Replacing side chains in a nanobody against PhnA

The target was the bacterial alkylphosphonate utilization operon protein PhnA: MNKEPKCPKCGMENTYFDSSTDLYVCPDCSHEFSTEAADDEAEDKTPRDSNGTELLTGDSVTLIKDLKVRGSSIVLKRGTKVKSIRLTEDHEEVDCKIDGTSFVLKTCFLKK

The starting binder was a nanobody: EVQLVESGGGVVQPGGSLRLSCAASGFTLSDYGMYWYRQAAGIERELIASIFSDGTIHYVKSVKGRFTISRDNSENTMYLQMNSLRAEDTGLYYCAKGRRPNSFYVDLGADEYAYWGQGTLVTVSS

Predicted starting complex, target first:
């Protein structure tokens, strides 16, 4: 008999199958999962551009759309090149400086 | 708990002056970018001024030269001195706390400023 599957969240091998839900359960972290296609609960904290390419501090990126400071006329045009980004604690955001002004940009609006 | 309380609004004649205050609690005001917004009836909130942690100040064109943003770190309070007031300055004035010390946020949702005050009403009657 094959060993029970490893919990994808904590890595423990003591999982068990709950036939009422058709899911495996990790008794250590209470995570429920399927051994079929995994589609959620895994948290990818890697900062990635709009194409899924990993971003690193110092990378050059290009804006894929116009971005606006809310309630103002400050607009960063699509196609603006940012020569050097800085990663933040939030993997969905980067810091940058454009023409002497600092901005926080969403990584999904960037292309490396 | 973060709180922002605006005060100092009122009714004033065109050409008059008002000084707004934004008293902050639950955080050190000088560690973050701080903002003044205003909202006239039926339109979106408009950014009017900002002061960053490093002391950098920005004004929109419509208020530059008439309004002065400042802060008093010993009182944990931001101010907006409004001179030469015009009818189009009428609105509800809000302060907001940013999440970064020295950066603008772009193309974020309404919650990009996690904390707003309740607003103080300024009426410039002609």
């Amino acid at each position: 008999m094959n060993k029970e599957p490893k919990c994808p969240k904590c890595g423990m091998e003591n999982t068990y199958f709950d036939s009422s839900t058709d899911l495996y359960v990790c008794p250590d972290c209470s995570h429920e999962f399927s051994t079929e296609a995994a589609d959620d609960e895994a948290e990818d904290k890697t900062p990635r551009d709009s194409n899924g390419t990993e971003l690193l501090t110092g990378d050059s990126v290009t804006l894929i759309k116009d971005l606006k400071v809310r309630g103002s006329s400050i607009v960063l045009k699509r196609g603006t090149k940012v020569k050097s980004i800085r990663l933040t604690e939030d993997h969905e955001e980067v810091d940058c400086k454009i023409d002497g002004t600092s901005f926080v940009l969403k990584t999904c609006f960037l292309k490396k | 708990e973060v709180q922002l309380v605006e005060s100092g609004g009122g009714v004033v004649q065109p050409g008059g002056s008002l000084r707004l205050s934004c008293a902050a609690s639950g955080f050190t005001l000088s560690d973050y970018g701080m903002y003044w917004y205003r909202q006239a009836a039926g339109i979106e909130r408009e950014l009017i001024a900002s002061i960053f942690s490093d002391g950098t100040i920005h004004y929109v064109k419509s208020v530059k030269g008439r309004f002065t943003i400042s802060r008093d770190n010993s009182e944990n309070t931001m101010y907006l001195q409004m001179n030469s007031l015009r009818a189009e300055d009428t609105g509800l004035y809000y302060c907001a706390k940013g999440r970064r010390p020295n950066s603008f946020y772009v193309d974020l949702g309404a919650d990009e400023y996690a904390y707003w005050g309740q607003g103080t009403l300024v009426t410039v009657s002609s």

The site comprised target strands spanning Glu93 to Lys106 and a loop from Lys65 to Leu76. Binder residues 103 to 108, in the CDR3 loop, lay against both, with Arg100 reaching the target's acidic Glu93 and Asp95. Numbering is sequential along each chain and follows no antibody scheme. None of these binders was made or assayed; all structures and outcomes are predictions.

Round 1 tried S103R, and predicted affinity fell sharply. The small serine had rested against target Ser102 and Phe103. With arginine the binder could not be placed reliably, leaving the cause uncertain.

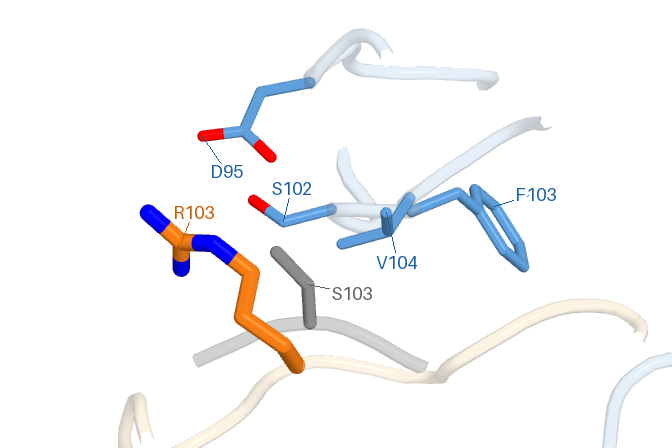
S103R, with the old side chain gray, the new one orange, and target Asp95, Ser102, Phe103 and Val104 blue. The close-ups each come from a single predicted structure, whose polar contacts are dashed; only those that persist from model to model count as bonds in the text.

Round 2 tried L108F, and the modelled interaction got stronger. Leucine had touched only target Lys106, whereas phenylalanine also reached Glu93 and Val104. The broad ring probably covered more of the valine and the carbon stems of its charged neighbours. This variant became the working design, the basis for further replacements.

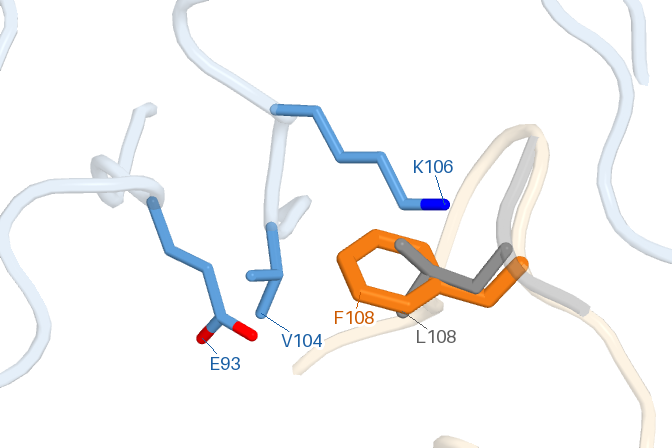
L108F beside target Glu93, Val104 and Lys106, with the old binder overlaid on the new pose.

In round 3, T56S/S103R/F104R scored above the working design and replaced it. Position 56, in CDR2, made no lasting contact before or after. Arg103 formed a salt bridge with target Asp95 and lay against Val104. Binder Arg104 kept the backbone hydrogen bonds to target Ser102 and Val104 and the contact with Phe103, but gave up Val69, Ile74 and Thr101. Hydrogen bonding to the target loop also shifted from framework Tyr37 and Leu47 to CDR2's Ser50. Since S103R alone had scored poorly, its effect evidently depended on the accompanying replacements, and none can take sole credit.

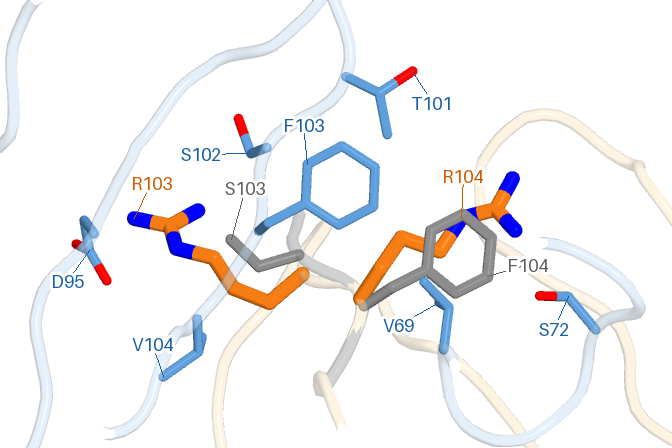
F104R and S103R among target Val69, Asp95, Ser102, Phe103 and Val104.

Round 4 introduced F108D, which was predicted to bind far worse. Aspartate made a salt bridge with target Lys106 and touched Phe109, but lost the ring's contacts with Glu93 and Val104. Binder Val106 also lost some packing. An ion pair apparently could not repay the loss of nonpolar contact.

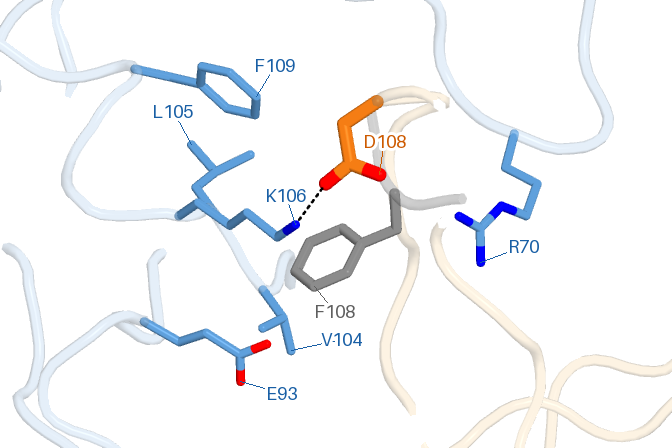
F108D near target Glu93, Val104, Lys106 and Phe109.

With R103L/Y105I/V106P in round 5, the modelled interaction got much weaker, and no dependable complex emerged. Leucine could not keep Arg103's salt bridge to target Asp95, and isoleucine removed a ring that had lain on target Val104. Proline lacks an amide hydrogen, so it may have disrupted the backbone pairing between binder position 106 and that same valine.

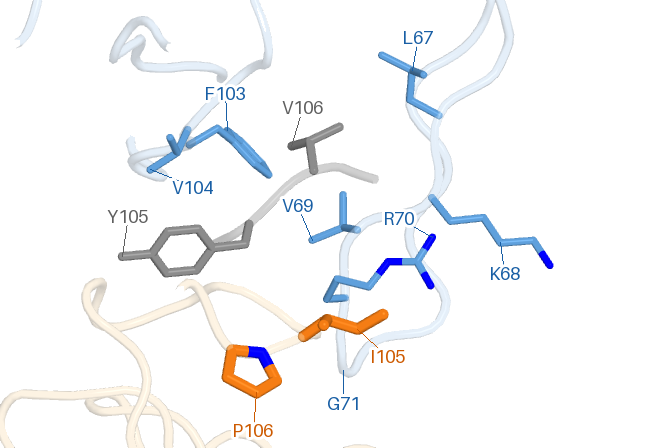
V106P and Y105I overlaid on the earlier pose, near target Leu67, Arg70, Phe103 and Val104.

In round 6, F108G scored far below the working design. Glycine only grazed target Lys106 and Phe109, and binder Val106 lost contact with target Leu76 and Phe103, as in round 4. The ring may therefore have both covered the target and steadied CDR3.

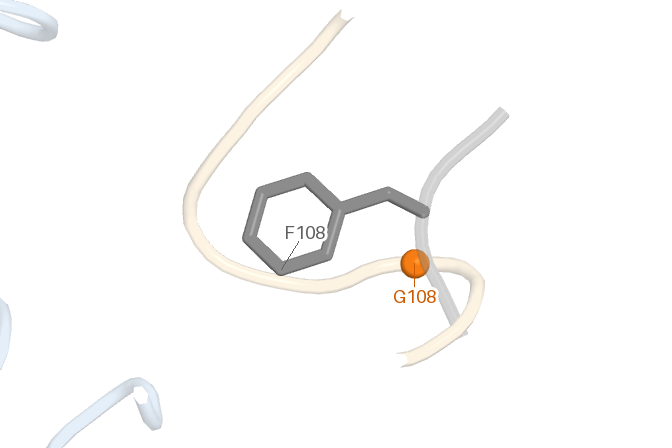
F108G, with the old binder overlaid on the new pose.

Round 7 combined R99A/Y105M/E112L, and predicted affinity fell steeply. Binder Arg99 and Glu112 had formed salt bridges with target Glu93 and Lys106, respectively, while Tyr105 lay on target Val104. Removing both charges was a plausible cause, although the variant's placement was too uncertain to show this.

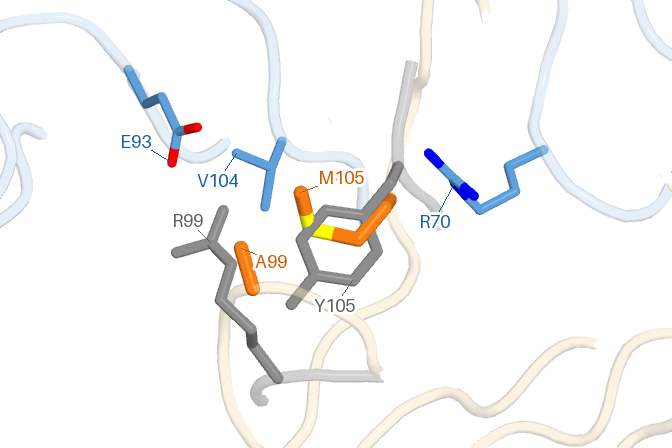
Y105M and R99A with target Arg70, Glu93 and Val104.

R104A, in round 8, was far inferior by the score. Alanine retained arginine's backbone bonds to target Ser102 and Val104 and its contact with Phe103, so the contacts did not explain the loss.

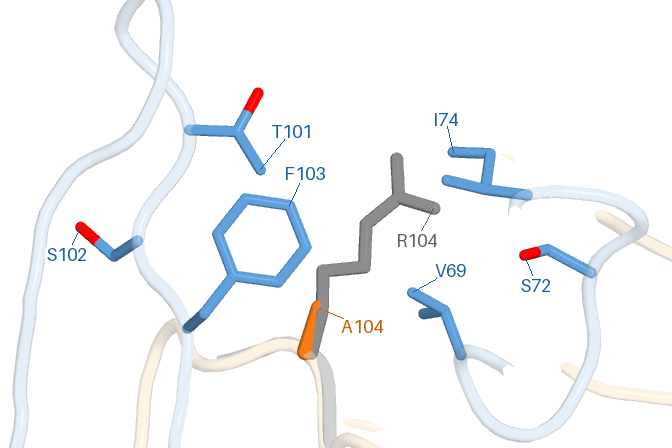
R104A near target Val69, Ile74, Ser102 and Phe103.

Round 9 tested A114L, and predicted affinity rose. Neither residue at this CDR3 position held a steady contact with the target. Elsewhere, binder Leu47 gained contact with target Gly71, and binder Asp107 added a hydrogen bond to the backbone of target Lys68, suggesting an indirect effect on how the loop sat. Leu114 joined the working design.

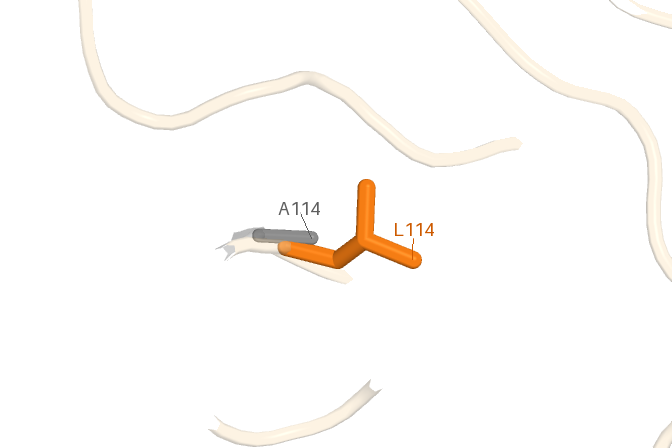
A114L, with no target residue near enough to be drawn.

In round 10, R104V was predicted to bind much worse. Valine preserved the backbone bonds and added contact with target Thr101. As with alanine, the contacts offered no reason for the decline.

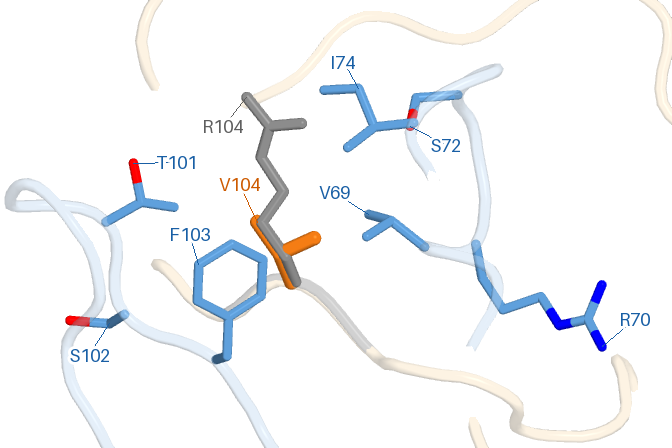
R104V near target Val69, Thr101, Ser102 and Phe103.

Round 11 made F108Y, and the modelled interaction got far weaker. The ring still met target Val104 and Lys106, and tyrosine formed a hydrogen bond with Glu93. However, binder Asp107 lost its salt bridges to target Lys65 and Arg70 and one hydrogen bond to Lys68. Accommodating the hydroxyl may have displaced this neighbouring aspartate.

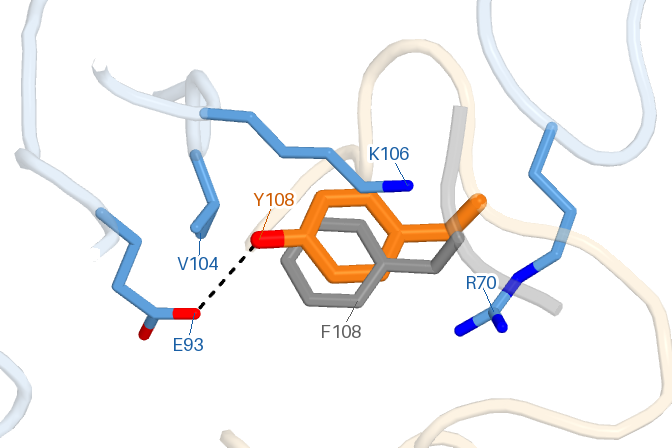
F108Y beside target Arg70, Glu93, Val104 and Lys106, with the old binder overlaid on the new pose.

R100K/R103K/E112R, in round 12, scored far below the working design. Both lysines kept salt bridges to target Asp95, and Lys100 also reached target Glu93. Reversing the charge at binder position 112 removed its bridge to target Lys106, and binder Val106 lost its backbone bond. The reversal was a likely contributor, but was not tested alone.

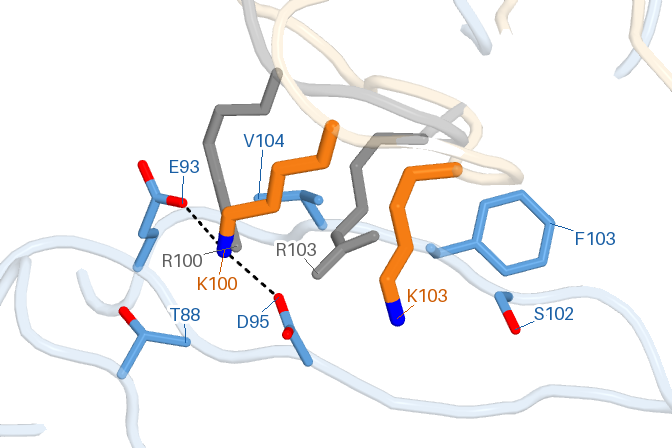
R103K and R100K with target Glu93, Asp95, Ser102 and Val104.

Round 13 tried R104Y, which was predicted to bind worse. Tyrosine kept the backbone bonds and added contacts with target Val69 and Thr101, while binder His58 lost target Ser73. The decline was smaller than with alanine or valine, suggesting that size helped here and that arginine's charge or flexibility offered something more.

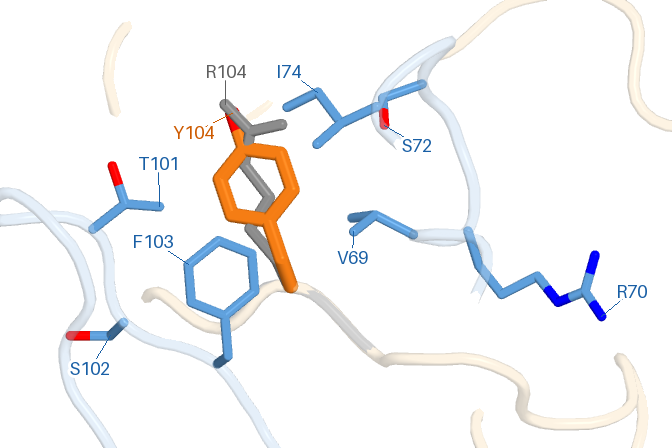
R104Y near target Val69, Thr101, Ser102 and Phe103.

In round 14, R104E/V106A/Y113L was much inferior by the score and gave no trustworthy pose. Besides reversing the charge at position 104, it shortened Val106, which had nestled among target Leu67, Leu76, Phe103 and Leu105, and removed Tyr113's ring from target Arg70. Any of these could have mattered.

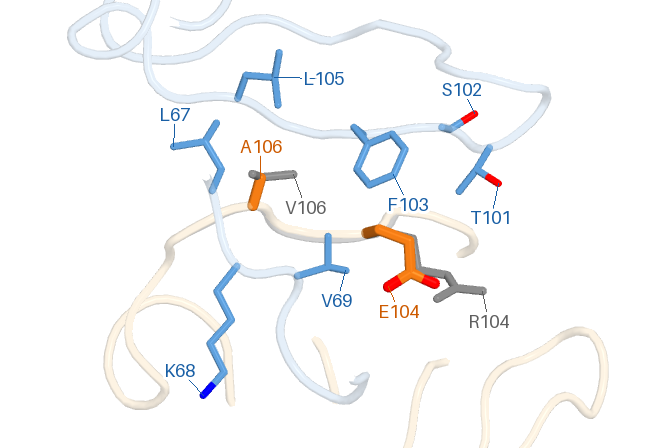
R104E and V106A among target Leu67, Val69, Phe103 and Leu105.

Round 15 brought Y35Q/Y105W/Y113D, and predicted affinity fell a long way. The binder's three tyrosines, the first in CDR1, had touched target Gly71, Val104 and Arg70, respectively. The variant had no reliable placement, and lost ring contacts could not be distinguished from possible crowding by tryptophan.

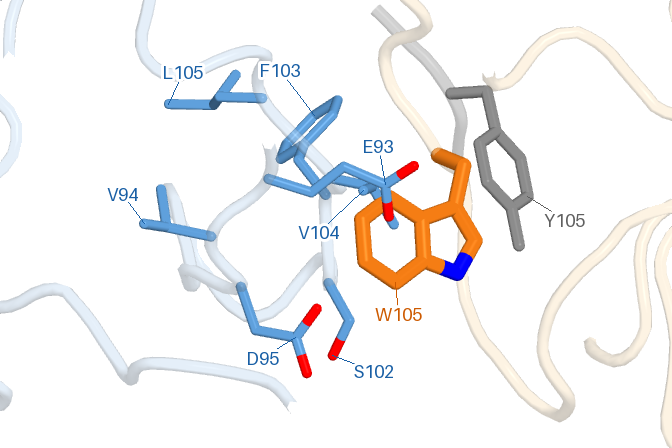
Y105W overlaid on the earlier pose, near target Glu93, Asp95 and Val104.

With N102D in round 16, predicted affinity was essentially unchanged, and the working design kept asparagine. Both side chains merely brushed target Ser102, which probably explains why the added charge mattered little.

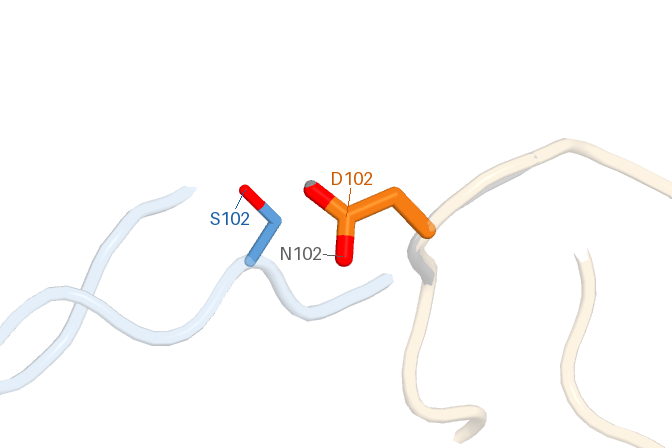
N102D beside target Ser102, with the old binder overlaid on the new pose.

Round 17 tested S50K/V106A/D107S, which scored far below the working design and could not be positioned with confidence. Ser50 had hydrogen-bonded to the backbone of target Gly71, where a long lysine may not have fitted. Alanine offered less to the target's hydrophobic cluster, and serine lacked the charge that had paired Asp107 with target Lys65 and Arg70. Their separate effects remained unknown.

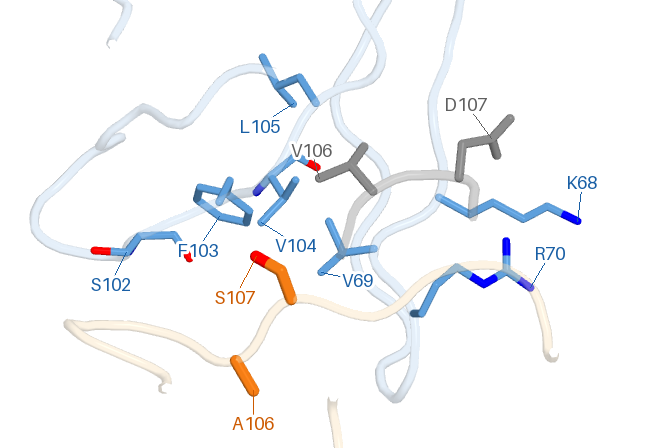
D107S and V106A overlaid on the earlier pose, near target Lys68, Arg70, Phe103 and Leu105.

The best design was that of round 9, carrying T56S/S103R/F104R/L108F/A114L. It had a confidently modelled interface and was predicted to bind far better than the start.

Its sequence was: EVQLVESGGGVVQPGGSLRLSCAASGFTLSDYGMYWYRQAAGIERELIASIFSDGSIHYVKSVKGRFTISRDNSENTMYLQMNSLRAEDTGLYYCAKGRRPNRRYVDFGADEYLYWGQGTLVTVSS

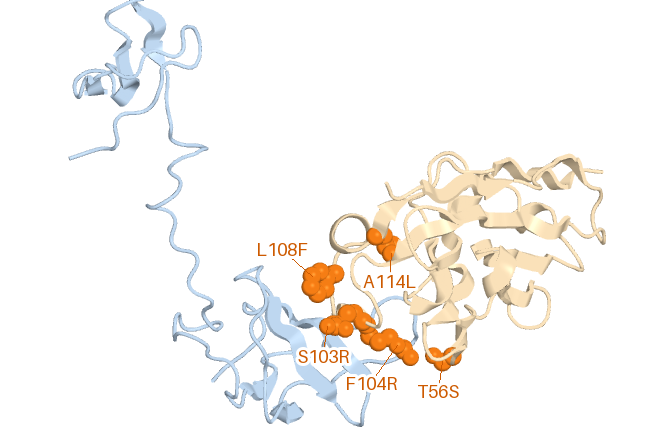
The final complex, with the target pale blue, the binder pale orange, and side chains that differ from the start as orange spheres.

Against PhnA, the predictions favored a CDR3 whose backbone at positions 104 to 107 paired with the target's strand and loop. Binder Val106 sat in the hydrophobic cluster, while Tyr35, Leu47, Ser50, Phe52 and His58 surrounded target Gly71. Charges were complementary: binder Arg100 and Arg103 faced target Asp95, binder Asp107 faced target Lys65 and Arg70, and binder Glu112 faced target Lys106. Support for these side chains came only from modelled contacts and combined replacements.

Single replacements gave firmer guidance, favoring phenylalanine at binder position 108, arginine at 104 alongside Arg103, and leucine at 114, outside the direct contacts. The predictions argued against a smaller, charged or hydroxyl-bearing residue at 108, a short side chain at 104, Arg103 introduced alone, and combinations that stripped away salt bridges or nonpolar packing.